Much of this site on a gammaproteobacterial anti-sigma-factor antagonist is greasy helix surface, interrupted by serines and bordered by arginines. An antibody Fv binding there has to cover the hydrocarbon without stranding polar groups away from water.

The target sequence was: MANIFYISLPERFDFYHHKKFTNDYQKAFLEEDIKHLVLDFSRVLYIDSSALGMMVLLHRKALERQISTAIRGLHGQAEEIINIANMGRLYLVERDV

The starting Fv was: VH: QVQLQESGPGLVKPSETLSLTCTVSGFSDDFGGWHWVRQAPGKGLEWLGVIIAGELASYNTPFTSRLTISVDTSKNQFSLKLSSVTAADTAVYYCAREGDGGLEHWGQGTLVTVSS VL: EIVLTQSPDFQSVTPKEKVTITCRASQSVRSALHWYQQKPDQSPKLLIKHASTLLSGIPSRFSGSGSGTDFTLTINSLEAEDAATYYCQQDLLLKSTFGQGTKLEIK

Modelled complex:
Amino acid sequence: MANIFYISLPERFDFYHHKKFTNDYQKAFLEEDIKHLVLDFSRVLYIDSSALGMMVLLHRKALERQISTAIRGLHGQAEEIINIANMGRLYLVERDV
Amino acid sequence: QVQLQESGPGLVKPSETLSLTCTVSGFSDDFGGWHWVRQAPGKGLEWLGVIIAGELASYNTPFTSRLTISVDTSKNQFSLKLSSVTAADTAVYYCAREGDGGLEHWGQGTLVTVSS
Amino acid sequence: EIVLTQSPDFQSVTPKEKVTITCRASQSVRSALHWYQQKPDQSPKLLIKHASTLLSGIPSRFSGSGSGTDFTLTINSLEAEDAATYYCQQDLLLKSTFGQGTKLEIK
Repeated sequence: MANIFYISLPERFDFYHHKKFTNDYQKAFLEEDIKHLVLDFSRVLYIDSSALGMMVLLHRKALERQISTAIRGLHGQAEEIINIANMGRLYLVERDV
Repeated sequence: QVQLQESGPGLVKPSETLSLTCTVSGFSDDFGGWHWVRQAPGKGLEWLGVIIAGELASYNTPFTSRLTISVDTSKNQFSLKLSSVTAADTAVYYCAREGDGGLEHWGQGTLVTVSS
Repeated sequence: EIVLTQSPDFQSVTPKEKVTITCRASQSVRSALHWYQQKPDQSPKLLIKHASTLLSGIPSRFSGSGSGTDFTLTINSLEAEDAATYYCQQDLLLKSTFGQGTKLEIK
């Protein structure tokens, strides 16, 4: 189908989202020929340290499978946190509006 | 239950590096944050920093040049190194584990004295 | 840096009275504000997370309220065991800070 898998994140991407987030990326890893995994932050207004930790673990698992990771739709305070955490070294931050 | 225990030398000479280890037991997830907090005698709590998922570190601004927090997952330990210490670094040092908001689990604290 | 200023610094209180402690943030922390109790020679203990959520095992006489910049910890009917120092903490932007503390003593 597509070489890209999209994961849409909620308004509050925090600890309480961990089960759904894990299920979503595990589902992505079952796709044949997946090469790119994109986290969609367009709805995200808040992110906590648990969510950052989940993103680090996802990147590590994706790297083992030769899957690239990217972020799109960053804005607001979530963008500030992603920049402060320097997540750009793990995730390609797309510049689309 | 998650349990935390600080260990390390109680006395450190000025200009040397303060090194502490926090040993973790009980259940824990891979994605939470592990914190260091200190309290000078008779003073309030001072947040030092956090390490998240063994990789993402964030430090309180005055400490960014002197502080390193790291994780040894094979030993269920995380550690603190604070370089170039002075008497102002004398404090009780706590390790702590965040829950889904706030620092839910704390070690008992260990006093580190910086003195000649 | 987000500064948290508590009021009062110290309060001497009578058992059974209602006690109110405030925490003011220098900029909005939304609801990323947590309250701790620390008794002498003990580690801090988390009482309330996210401004108003009481942790399991904490007596219902404790409550928290507020959002943005102004937050309140309330003890509705003070007990002798509540004599302690109370701290607020924010963790909004990956860098945390604590308030200076409020010491409560029993008259």

Every structure and binding effect described here is a computational prediction, not a measurement. H: and L: mark the antibody's heavy and light chains, and unprefixed residues belong to the target. Numbering runs sequentially along each chain. Each variant was built on the reference, the best design so far, and its swaps were kept only if it improved on that reference.

The first swap was L:leucine 94 to glycine, in CDR-L3, where the leucine lay against Leu52, Ile84 and Ala85. The predicted outcome was a greatly destabilized complex. No reliable binding pose emerged. Glycine probably left that hydrophobic patch uncovered and may also have loosened the loop.

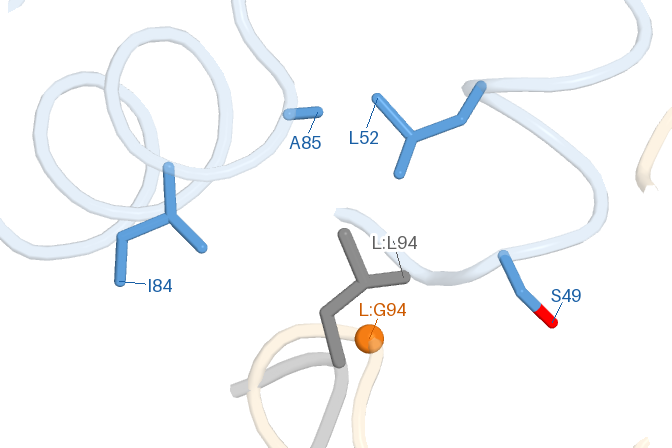
L:leucine 94 to glycine, with the old residue gray, the new one orange, and target residues including Leu52, Ile84 and Ala85 blue. Here and below, any dashes link polar atoms that lie close in one sampled model; the text follows the consensus of the predictions, so the two can differ.

In CDR-H2, H:isoleucine 52 to histidine replaced a side chain that rested on Ser49. This variant seemed, in the model, to bind far less strongly than the reference. It could not be placed with confidence, perhaps because a rigid, polar ring fitted poorly where branched hydrocarbon had been.

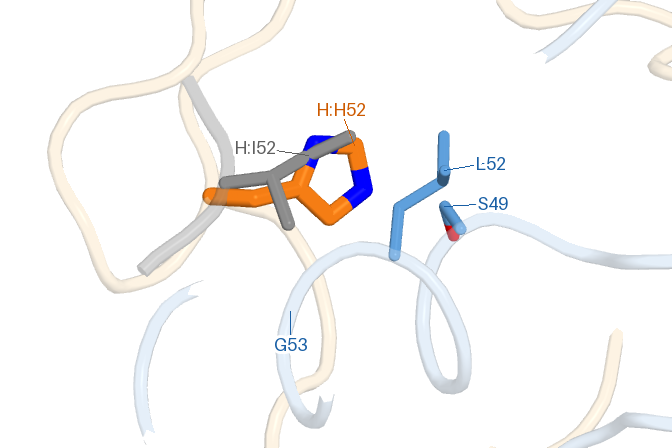
H:isoleucine 52 to histidine, overlaid on the reference pose beside Ser49, Leu52 and Gly53.

H:glycine 32 to leucine added a side chain at a CDR-H1 position with no consistent target contact. Predicted binding improved, and the variant became the reference. H:Leu32 reached Phe15, and probably helped by shielding more of that aromatic ring from water.

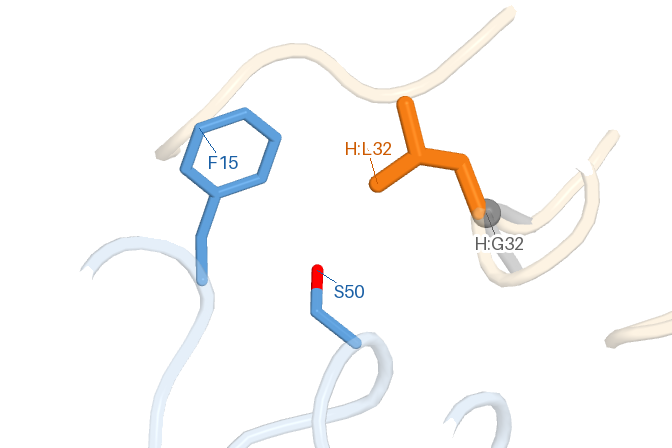
H:glycine 32 to leucine, near Phe15 and Ser50.

Next, H:alanine 53 to glutamate was paired with L:leucine 93 to isoleucine. The CDR-H2 alanine had touched Gly53 and Val56, its backbone hydrogen-bonded to Arg60, while the CDR-L3 leucine had met Glu80 and Ile81. Once both swaps were in, expected affinity was much lower. No convincing pose remained. A crowded charge or altered branching could have been responsible, but the swaps were not separated.

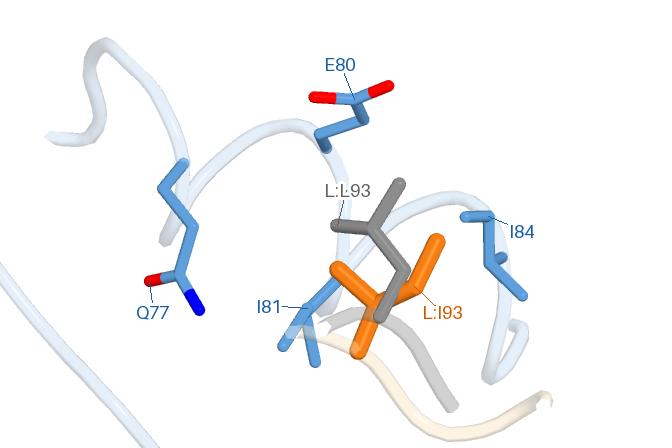
L:leucine 93 to isoleucine, overlaid on the reference pose near Glu80 and Ile81.

H:glycine 54 to isoleucine changed a CDR-H2 residue that only grazed Arg60. The computed outcome was a complex of about the same stability, so glycine stayed. Isoleucine also just brushed Arg60, suggesting that its bulk had little to cover. Elsewhere, L:Arg30 picked up Tyr46.

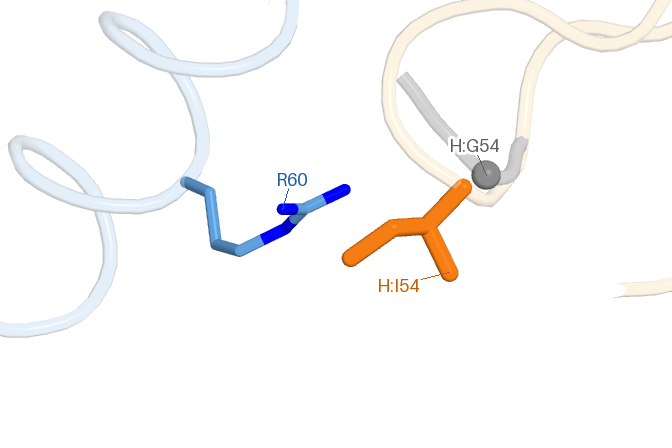
H:glycine 54 to isoleucine, beside Arg60.

H:glycine 54 to glutamate, at that same spot beside Arg60, came with H:glutamate 98 to glutamine in CDR-H3, where the original acid had hydrogen-bonded to Ser49. The modelled variant appeared to bind much more weakly than the reference. H:Glu54 found no lasting partner, H:Gln98 bonded to Ser50 instead, and the pose shifted. H:Asp30 lost Leu57, and H:Phe31 lost Ser50 and Gly53. That displacement may explain the drop, though this variant alone could not assign it to either swap.

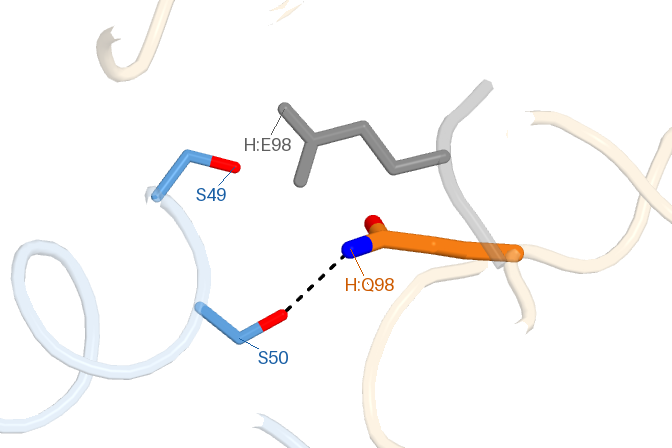
H:glutamate 98 to glutamine, with Ser49 and Ser50.

H:glutamate 98 to glutamine then appeared with H:alanine 57 to threonine. The glutamate had bonded to Ser49, while the CDR-H2 alanine had no regular partner. Computed binding improved over the reference, and both swaps were kept. H:Thr57 made no consistent contact either, but H:Gln98 hydrogen-bonded to Ser49 and Ser50, as suits an amide that can both donate and accept. H:Phe31 gained Leu57, and H:Leu56 lost Val56. Neither swap could claim the gain alone, but the result pointed to H:Glu54 as the likelier liability in the previous pair.

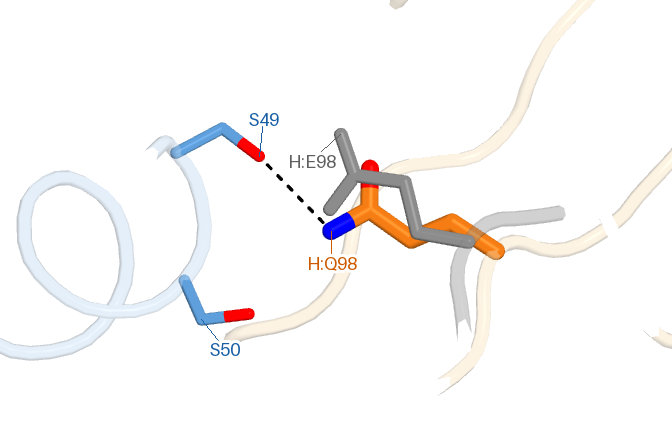
H:glutamate 98 to glutamine in this pairing, beside Ser49 and Ser50.

H:alanine 53 to glycine removed a methyl group now nestled against Gly53, Val56 and Leu57. With glycine in the sequence, predicted affinity was lower. The backbone bond to Arg60 survived but the packing vanished, suggesting that even this small side chain filled useful space.

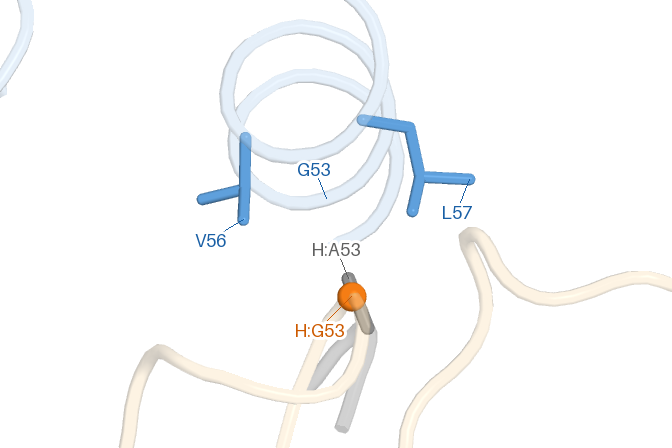
H:alanine 53 to glycine, facing Gly53, Val56 and Leu57.

H:leucine 32 to tyrosine enlarged the side chain lying on Phe15. The outcome was a large predicted destabilization. Tyrosine still touched Phe15, but CDR-H2 contacts rearranged: H:Ile52 gained Ser49, H:Ala53 lost Leu57, and H:Leu56 traded Ala85 for Val56 and Met87. The longer ring may have disturbed the fit, although these changes hardly explained so large a drop.

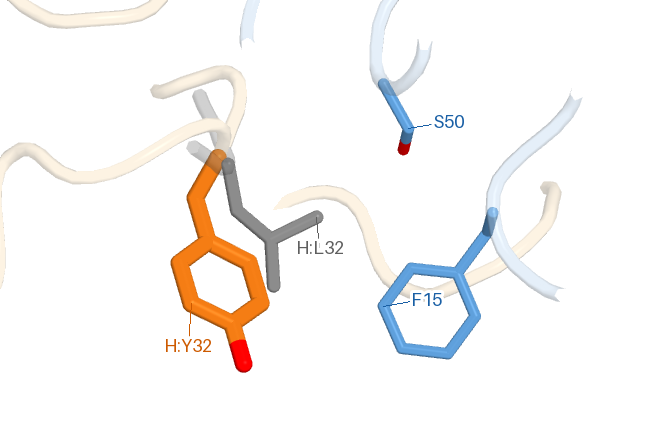
H:leucine 32 to tyrosine, near Phe15 and Ser50.

H:aspartate 30 to phenylalanine replaced a CDR-H1 residue that leaned on Leu57. In the prediction, this variant seemed to hold the target far less tightly. The ring settled against Arg60 instead, while H:Phe31 lost Leu57 and H:Leu56 lost Ala85. Added bulk, or the loss of negative charge near an arginine, could have been the cause.

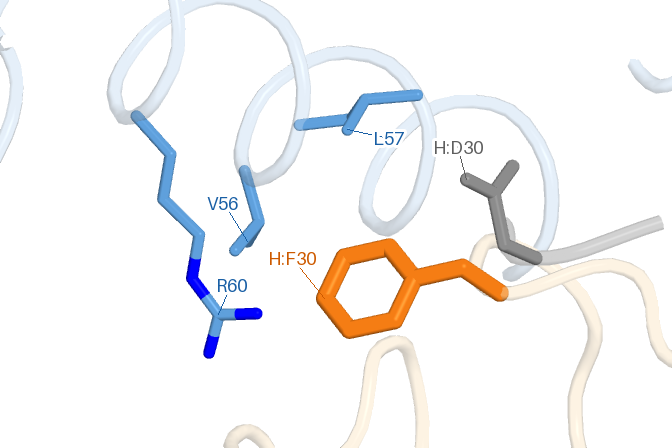
H:aspartate 30 to phenylalanine, with Val56, Leu57 and Arg60.

H:isoleucine 52 to asparagine revisited a residue that by now only skimmed Ser49 and Gly53. Modelled binding deteriorated sharply. As with histidine, no dependable pose was found. Such light contacts could not account for this, so isoleucine may have been supporting the shape of its own loop.

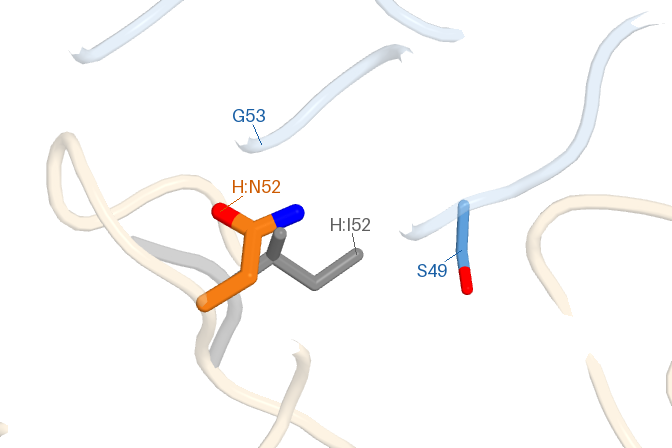
H:isoleucine 52 to asparagine, overlaid on the reference pose by Ser49 and Gly53.

H:phenylalanine 31 to threonine was combined with H:glutamine 98 to histidine. The CDR-H1 ring had sat among Phe15, His18, Ser50, Gly53, Met54 and Leu57, and the glutamine had bonded to Ser49 and Ser50. Once these swaps were present, computed affinity was far lower. The pose became uncertain, plausibly because packing and hydrogen bonding were disturbed together, though each swap's share was unknown.

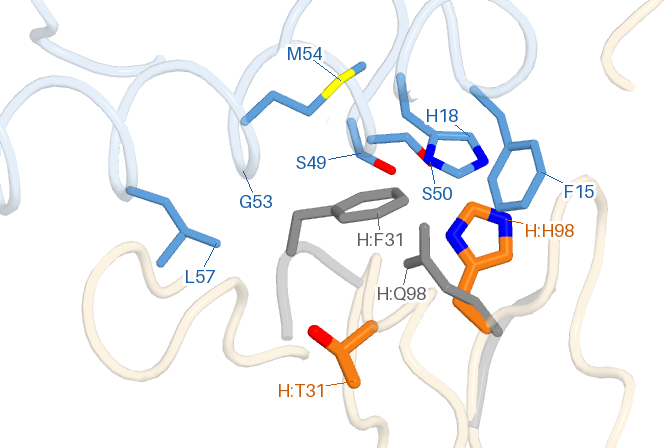
H:phenylalanine 31 to threonine and H:glutamine 98 to histidine, overlaid on the reference pose near Phe15, Ser49, Ser50 and Met54.

H:phenylalanine 31 to isoleucine changed only the ring in that same pocket. The predicted outcome was a less stable complex. Isoleucine kept Phe15, His18, Gly53 and Met54 but missed Ser50 and Leu57. H:Asp30 and H:Ala53 also lost Leu57, and H:Leu56 exchanged some partners. The smaller hydrophobe apparently filled the pocket only partly.

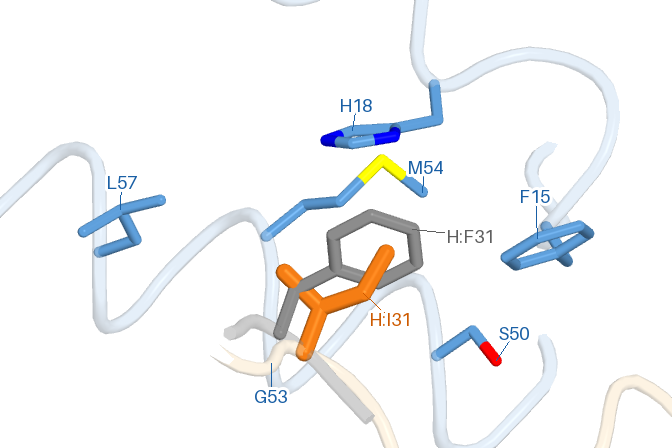
H:phenylalanine 31 to isoleucine, among Phe15, His18, Ser50, Gly53, Met54 and Leu57.

H:aspartate 100 to proline altered a CDR-H3 residue that lay against Phe15 and Tyr16 and hydrogen-bonded to the latter. The variant appeared in the model to bind more strongly, and it became the reference. Proline gave up the hydrogen bond but stayed on the rings, and H:Leu56 regained Val56. Proline suits aromatic faces, and it may also have stiffened the loop and avoided the cost of partly burying a charge.

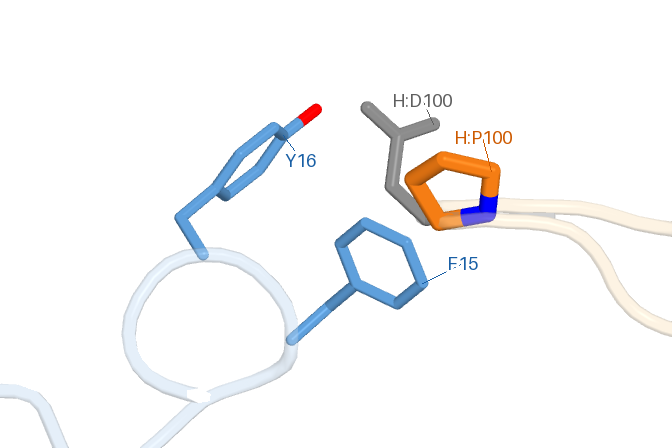
H:aspartate 100 to proline, against Phe15 and Tyr16.

H:glycine 54 to lysine put a positive charge where glycine had grazed Arg60. Predicted binding held roughly steady, and the swap was not kept. Lysine likewise made only glancing contact, consistent with an exposed position. H:Phe31 and H:Ala53 lost Leu57 at no evident cost, so that contact alone probably did not explain the earlier declines.

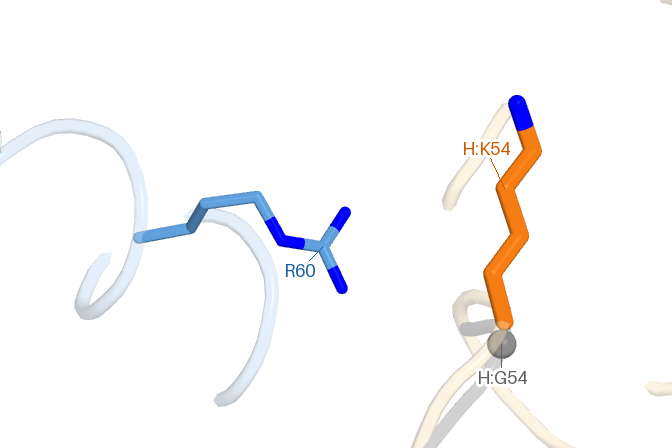
H:glycine 54 to lysine, beside Arg60.

L:arginine 30 to glutamate reversed the charge of a CDR-L1 residue that rested on Tyr46 and had started out near the like-charged Arg12. With glutamate in place, expected affinity was essentially unchanged, so arginine stayed. L:Glu30 only brushed Arg12, Tyr46 and Gln77. Any electrostatic gain may have been offset by lost packing.

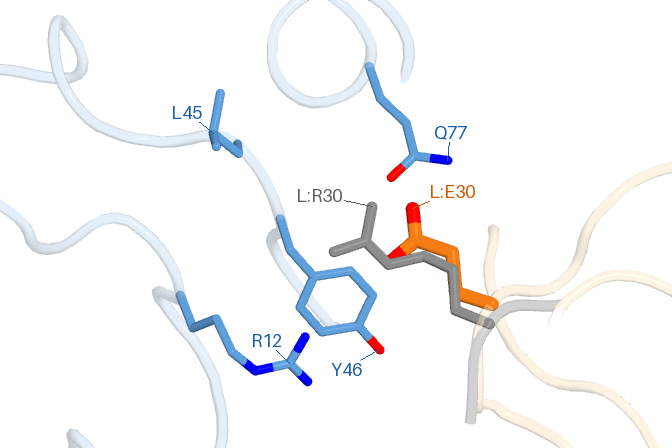
L:arginine 30 to glutamate, near Arg12, Tyr46 and Gln77.

The best design overall carried H:Leu32, H:Thr57, H:Gln98 and H:Pro100, and was predicted to bind far better than the starting Fv.

Its sequence was: VH: QVQLQESGPGLVKPSETLSLTCTVSGFSDDFLGWHWVRQAPGKGLEWLGVIIAGELTSYNTPFTSRLTISVDTSKNQFSLKLSSVTAADTAVYYCARQGPGGLEHWGQGTLVTVSS VL: EIVLTQSPDFQSVTPKEKVTITCRASQSVRSALHWYQQKPDQSPKLLIKHASTLLSGIPSRFSGSGSGTDFTLTINSLEAEDAATYYCQQDLLLKSTFGQGTKLEIK

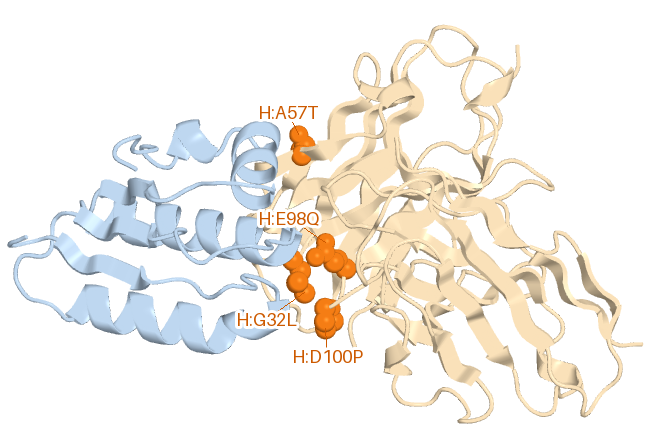
The final complex, with the target pale blue, the antibody pale orange and the changed side chains as orange spheres.

The predictions favored closely fitted hydrophobic side chains: an aromatic H:Phe31 in the main pocket, H:Leu32 on Phe15, H:Pro100 on Phe15 and Tyr16, a small H:Ala53 over Gly53 and Val56, and L:Leu94 on Leu52 and Ala85. The favored design also met the serines with the neutral amide of H:Gln98, a swap never tested alone. H:Glu55 formed salt bridges with Arg60 and Arg89, and H:Leu56 covered Leu52, Val56 and Met87, though neither was varied.

The same predictions argued against shrinking H:Phe31, H:Ala53 or L:Leu94, putting aromatic rings in place of H:Asp30 or H:Leu32, and making H:Ile52 polar. Glutamate at H:53 or H:54 was suspect, on the evidence of paired swaps only. Extra bulk paid off in the models where it reached uncovered hydrophobic surface, and only at a size that fitted.